Engineer: The target is a DUF2059 domain-containing protein from Alistipes indistinctus.

Target sequence: MKKLFLFTLGAFLLSGFQVHAQSPEFNAKLKQMMEISGANAVQRQLPEQMIQMMQQQMQQNSNQLSENTMQQMKVLFDNSFTQLMDLMVPIYAKYYTEEDLDNIIRFYETPSGRRMADAQPKIATDAMGVAQQWAMQFAQKMGEIFKSAQASEPSSVPGK

Starting binder: SEEREEILKLLDLARSALRGFMDQLKEKEKKLIEEQEANKGDPEEYFFIAGQIIMVKGKQAKVQRMFNKLDIVEALQ

The predicted pose of the binder on its target:
Amino acid sequence: MKKLFLFTLGAFLLSGFQVHAQSPEFNAKLKQMMEISGANAVQRQLPEQMIQMMQQQMQQNSNQLSENTMQQMKVLFDNSFTQLMDLMVPIYAKYYTEEDLDNIIRFYETPSGRRMADAQPKIATDAMGVAQQWAMQFAQKMGEIFKSAQASEPSSVPGK
Amino acid sequence: SEEREEILKLLDLARSALRGFMDQLKEKEKKLIEEQEANKGDPEEYFFIAGQIIMVKGKQAKVQRMFNKLDIVEALQ
């Protein structure tokens, strides 16, 4: 059943789009862009983090993934991700030209482009901490406002 | 096929481990929500705990994306 669904879904996706034939040069440039931009590195991080979380969870229950099992999972995930990316090439070809890819690659080859590619996952991680710090500062300000309001209206009870 | 069955077993093992981690995150969120409610009269503590809840929900979203990846891996088999 699931194999038939996958085959049918794949055939529908391929037949339902008016996609121009992609040149081997376009496909090579797309793969280069995905690597130099750091997009592939971000996608590879998730399987590694998944395996580490699974190992941590099993160790809490006095269990452990064997090295062979972890390697089998890593190979499975990497192969499946590569297969998915190959299926996405026609989708990229709908929106990008070869010239667009050349320009994007040239940008990422500049010092600023390389810094951006390296920094983006670090920035995403740090942004979660900023939200927490902002909430703590907001709480301090709200606490000061609420305390000041209580001092000015001692018989008033806010609905909080 | 025998190879497909081995892959499905690996995926089931992965889902079971991720479910355990998600359950821990949901329990932590539940405790934080109870603590936040107990502190609704203290805006500084209330929003400090709100920040902690945001962080736990962010981790839950990450684990959910991992479940989605496992579903995609299975669908490609």

Analyst: All structures and binding outcomes here are computed predictions, with no experiments behind them.

Engineer: What does G51→A do in the binder's second helix?

Analyst: It is predicted to be neutral. Glycine has no steady target contact, and the added methyl only grazes target A139. The starting design remains the current lead.

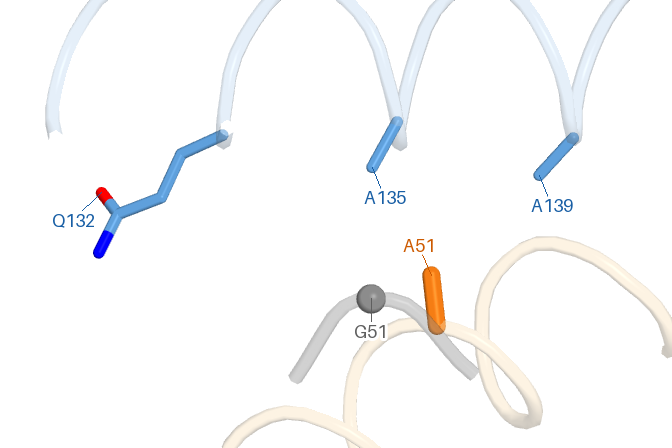
G51→A, with the old side chain gray, the new one orange, and target Q132, A135 and A139 blue. Only one of the repeated predictions is pictured each time, with dashes for its possible hydrogen bonds; some don't hold up in repeat predictions, and the text doesn't count them.

Engineer: And M55→Q, a turn further along?

Analyst: Predicted affinity holds steady. Methionine brushes target Q132 and the polar glutamine rests against it more fully, without evident benefit.

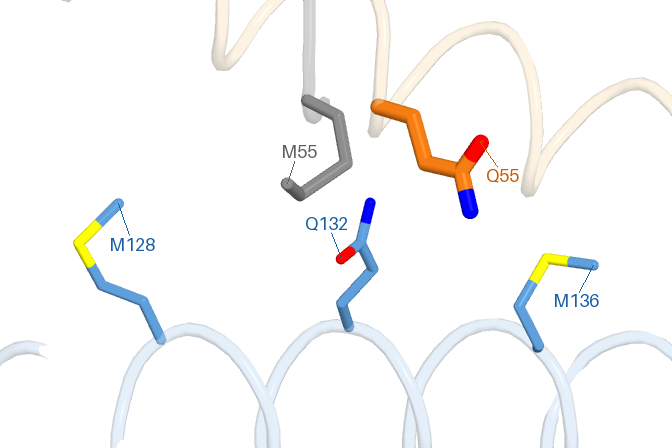
M55→Q beside target M128, Q132 and M136.

Engineer: What about removing a charge from that helix with E74→Q?

Analyst: That is predicted to be tolerated. Neither the acid nor the amide keeps a contact with the target, which may be why the charge matters little.

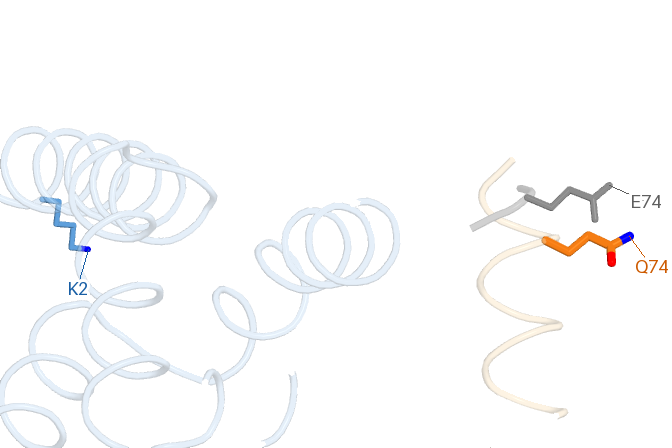
E74→Q with target K2.

Engineer: How does L76→S fare, near the binder's C-terminus?

Analyst: Predicted affinity decreases. The leucine lies against target S80 and Q83, whereas the serine design cannot be placed reliably on the target. A small polar side chain probably leaves that surface uncovered.

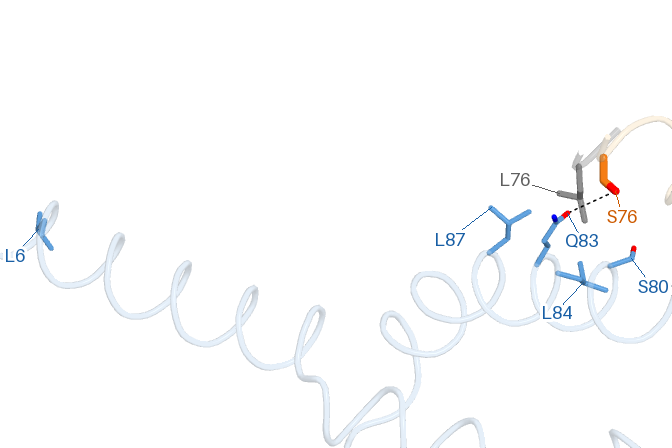
L76→S with target S80, Q83, L84 and L87.

Engineer: What about Q24→S/P43→T, one mutation in each helix?

Analyst: Together they are predicted to be neutral. Serine loses the glutamine's hydrogen bond to target Q60. Threonine keeps the proline's contacts with target G143 and F146, reaches K147 and hydrogen-bonds to Q150. Gains and losses may cancel.

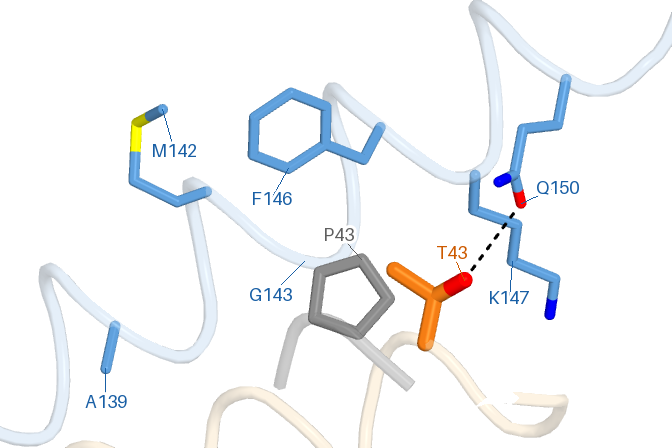
P43→T with target G143, F146, K147 and Q150.

Engineer: And a longer side chain late in helix 2, A75→M?

Analyst: Predicted affinity is essentially unchanged. Alanine skims target L6, while methionine leans on target F5. That hydrophobic contact brings no clear advantage.

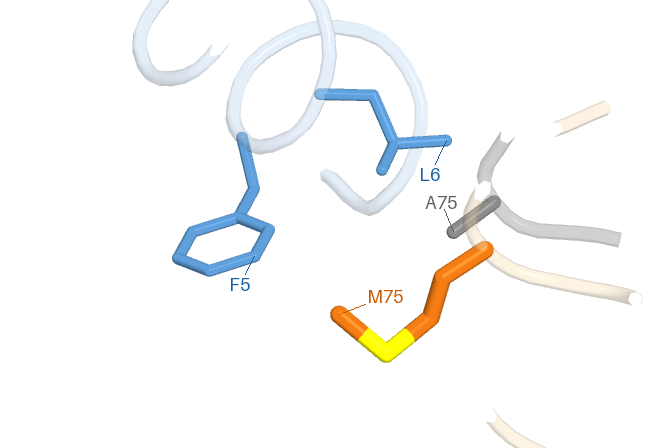
A75→M beside target F5 and L6.

Engineer: What happens with E44→R/L76→Y, at opposite ends of helix 2?

Analyst: The calculation disfavors the pair. Beforehand, binder E44 has no steady partner and the leucine meets target S80 and Q83; afterward, the binding geometry is uncertain. Tyrosine may be too bulky there, but the charge reversal could also contribute.

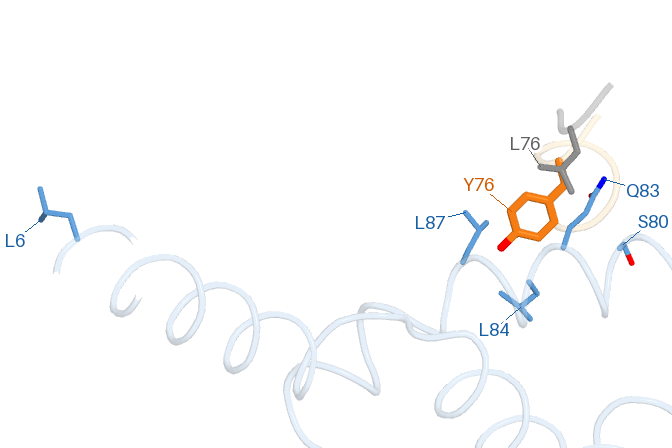
L76→Y with target S80, Q83, L84 and L87.

Engineer: How about L70→R in the same helix?

Analyst: Predicted affinity falls sharply. Leucine nestles against target M50 and F77, and with arginine no dependable complex emerges. The likely cause is the cost of burying a charge against nonpolar side chains.

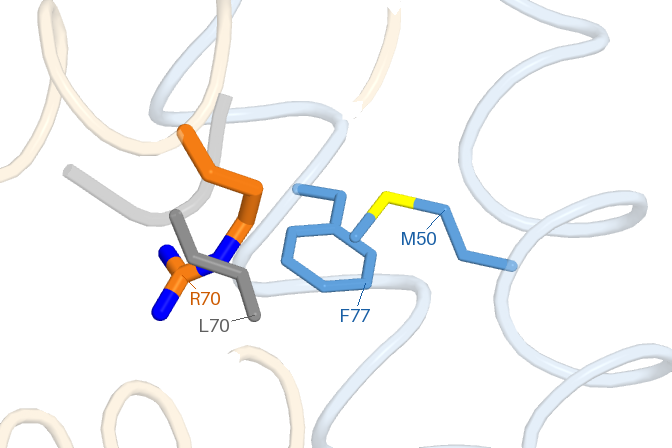
L70→R with target M50 and F77.

Engineer: What does F21→V/V73→M do across the two helices?

Analyst: It is predicted to be tolerated, leaving the starting design as the current lead. Binder F21 touches target M53 and makes a backbone hydrogen bond to Q57; the smaller valine simply rests on Q57. At binder position 73, methionine keeps target L76 and S80 and adds F77.

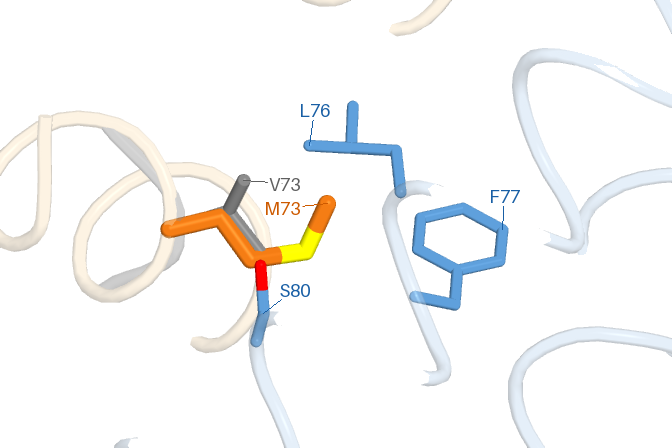
V73→M with target L76, F77 and S80.

Engineer: And K62→L, in helix 2?

Analyst: Predicted affinity increases, and this becomes the current lead. Lysine lies against target M53, while leucine only grazes target L46 and Q49. Binder A17 gains target Q57, but other helix 1 contacts disappear, so contacts alone don't explain the gain. Removing a charge beside a hydrophobic surface may help.

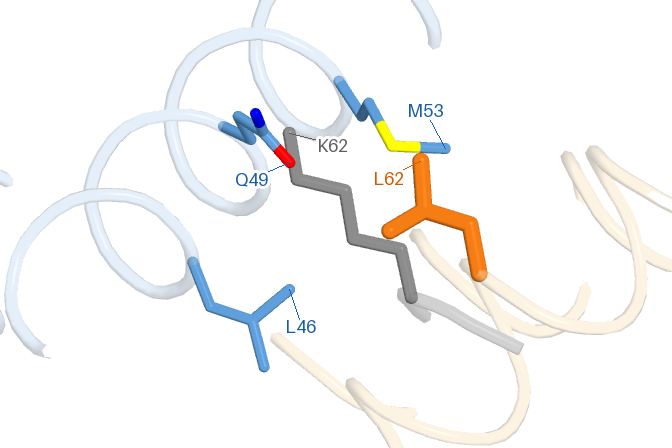
K62→L with target L46, Q49 and M53.

Engineer: With L62 in place, what does F21→R do in helix 1?

Analyst: Predicted affinity stays level, so the mutation is not kept. Arginine lies along target M53 and Q57, the phenylalanine's partners, though without the backbone hydrogen bond. Binder L11 also loses touch with target L76.

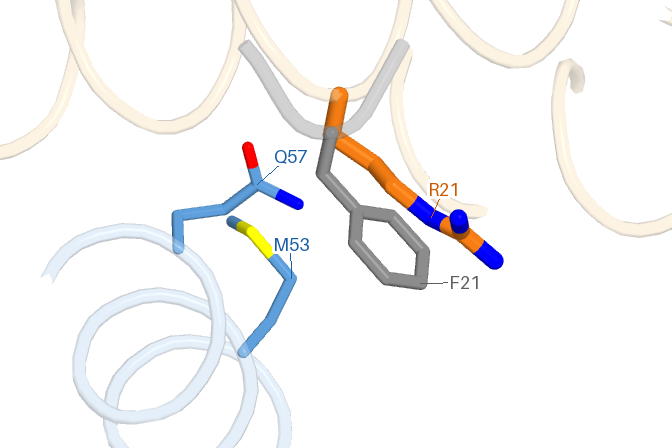
F21→R beside target M53 and Q57.

Engineer: What about A14→V, earlier in that helix?

Analyst: It is predicted to be strongly deleterious. Alanine sits against target M54; valine touches both M54 and M73, while binder L18 loses target M50. The branched side chain may wedge the helices apart, and valine also suits a helix less well.

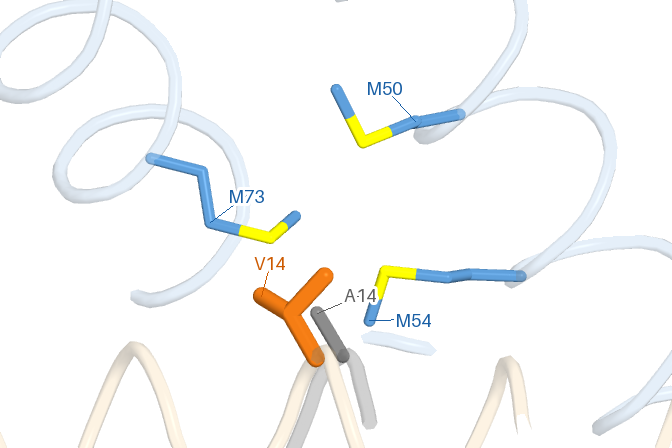
A14→V among target M50, M54 and M73.

Engineer: And L62→H/L70→E, both in helix 2?

Analyst: Predicted affinity falls steeply. Binder L62 lightly touches target L46 and Q49, and binder L70 meets target M50 and F77, but the new design has no trustworthy placement. As with arginine, a charge at 70 is a plausible cause, though histidine's share is unknown.

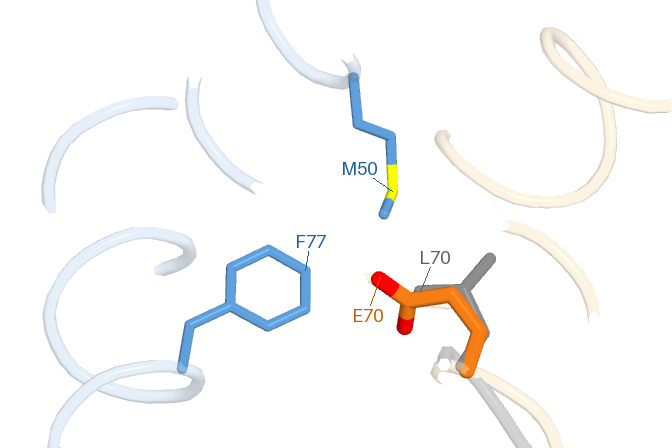
L70→E laid onto the earlier design's pose, with target M50 and F77.

Engineer: How does the isomer swap L18→I fare in helix 1?

Analyst: It is disfavored by the calculation. Both side chains contact target M50, so the contacts offer no explanation. Branching nearer the backbone may fit less comfortably.

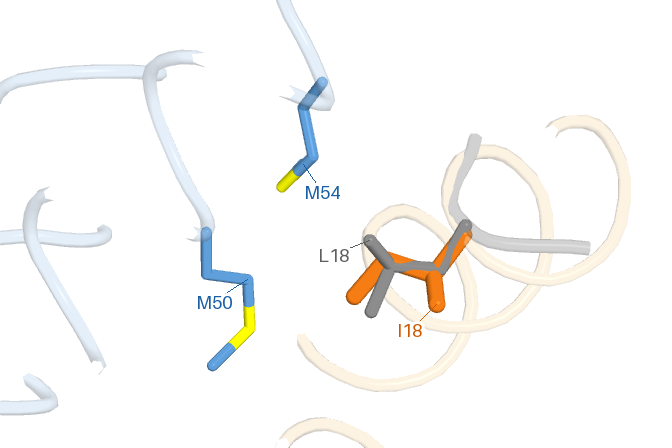
L18→I with target M50 and M54.

Engineer: What about I7→A/K69→Y, early in helix 1 and late in helix 2?

Analyst: The pair is predicted to be beneficial, and both mutations join the current lead. Alanine retains isoleucine's contact with target L76. Where lysine meets only target M50, tyrosine spreads across L46, P47, M50 and F77. Binder L10 and L13 also gain target L76 and L65, respectively. An aromatic ring plausibly suits that nonpolar patch, but neither mutation appears alone, so the credit belongs to the pair.

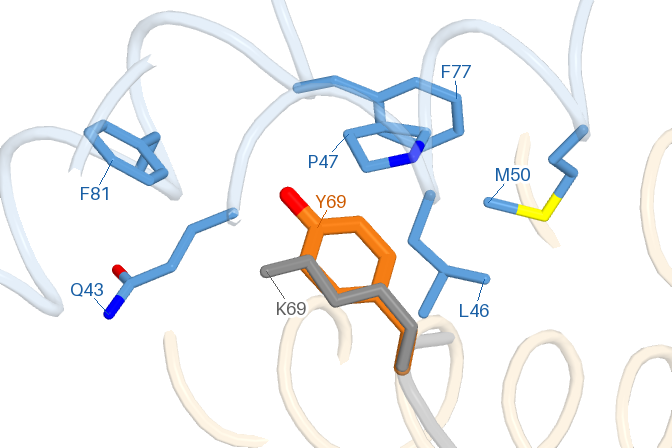
K69→Y with target L46, P47, M50 and F77.

Engineer: What does F21→R do on this background?

Analyst: Here predicted affinity rises, and R21 is carried into the current lead. Phenylalanine now touches only target M53, whereas arginine spans M53 and Q57. Its long stem and polar tip may suit that mixed surface. The backbone of binder G41, in the loop, also gains a hydrogen bond to target Q150. The earlier neutral result suggests that the benefit depends on the surrounding sequence.

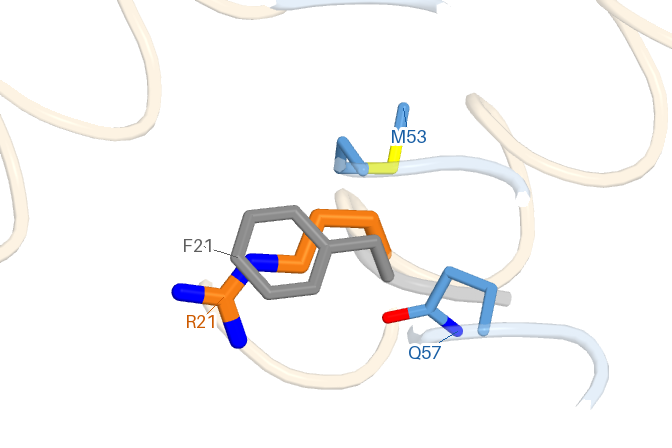
F21→R with target M53 and Q57.

Engineer: And P43→R/M66→G, in helix 2?

Analyst: That is predicted to be severely damaging. Proline contacts target G143, F146, K147 and Q150, of which arginine keeps only F146. Methionine covers target L46, Q49 and M50, while glycine scarcely reaches L46 and M50. Binder Y69 gains hydrogen bonds to the target backbone, but binder L18, R21 and G41 lose contacts. Lost packing at either site, or glycine loosening the helix, could be responsible.

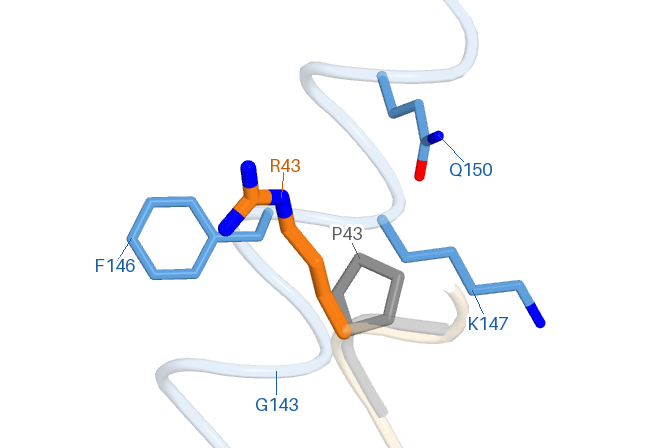
P43→R with target G143, F146, K147 and Q150.

Engineer: What about L11→I in helix 1?

Analyst: Predicted affinity is about the same, and the current lead stands. Leucine rests on target L76 and isoleucine merely brushes it, suggesting that this contact has some slack.

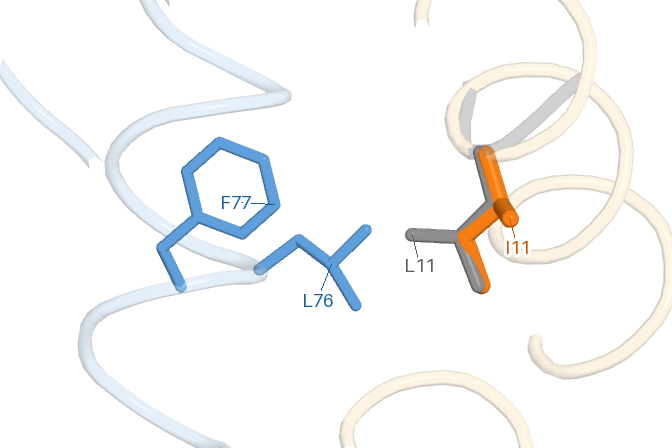
L11→I beside target L76 and F77.

Engineer: Which design is best overall?

Analyst: The one carrying I7→A/F21→R/K62→L/K69→Y. Its predicted affinity is far above the starting design's, and its interface is modelled with confidence.

Its sequence: SEEREEALKLLDLARSALRGRMDQLKEKEKKLIEEQEANKGDPEEYFFIAGQIIMVKGKQALVQRMFNYLDIVEALQ

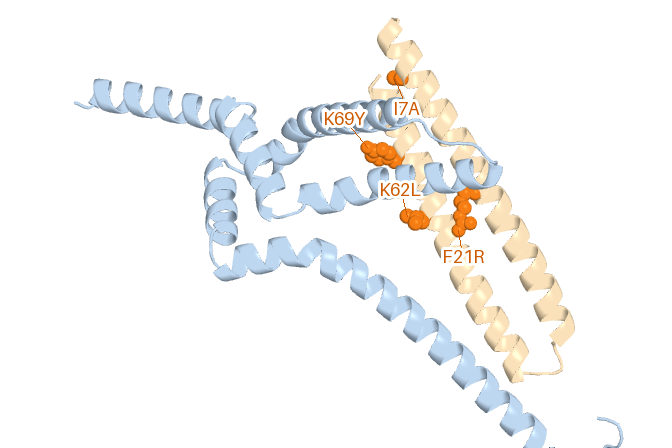
The whole complex, with the target pale blue, the binder pale orange, and the side chains of I7→A/F21→R/K62→L/K69→Y as orange spheres.

Engineer: What does this target want from a binder?

Analyst: The predictions favor closely fitted nonpolar side chains over its methionine-rich surface. Binder M66, Y69, L70 and V73 cover the patch around target L46, M50 and F77, with leucine preferred to lysine at nearby binder position 62. In helix 1, the calculation favors a small alanine at 14 against target M54, leucine at 18 against target M50 and, once binder A7 and Y69 are present, arginine at 21 across target M53 and Q57. At the ends of helix 2, binder P43 and F47 meet the region around target F146, and a leucine at 76 suits target S80 and Q83.

The predictions argue against charge at binder position 70, beta-branching at 14 or 18, and serine at 76, as well as the combinations E44→R/L76→Y and P43→R/M66→G. Binder positions 11, 51, 55, 74 and 75 tolerate the mutations tried, and an added contact does not by itself mean higher predicted affinity.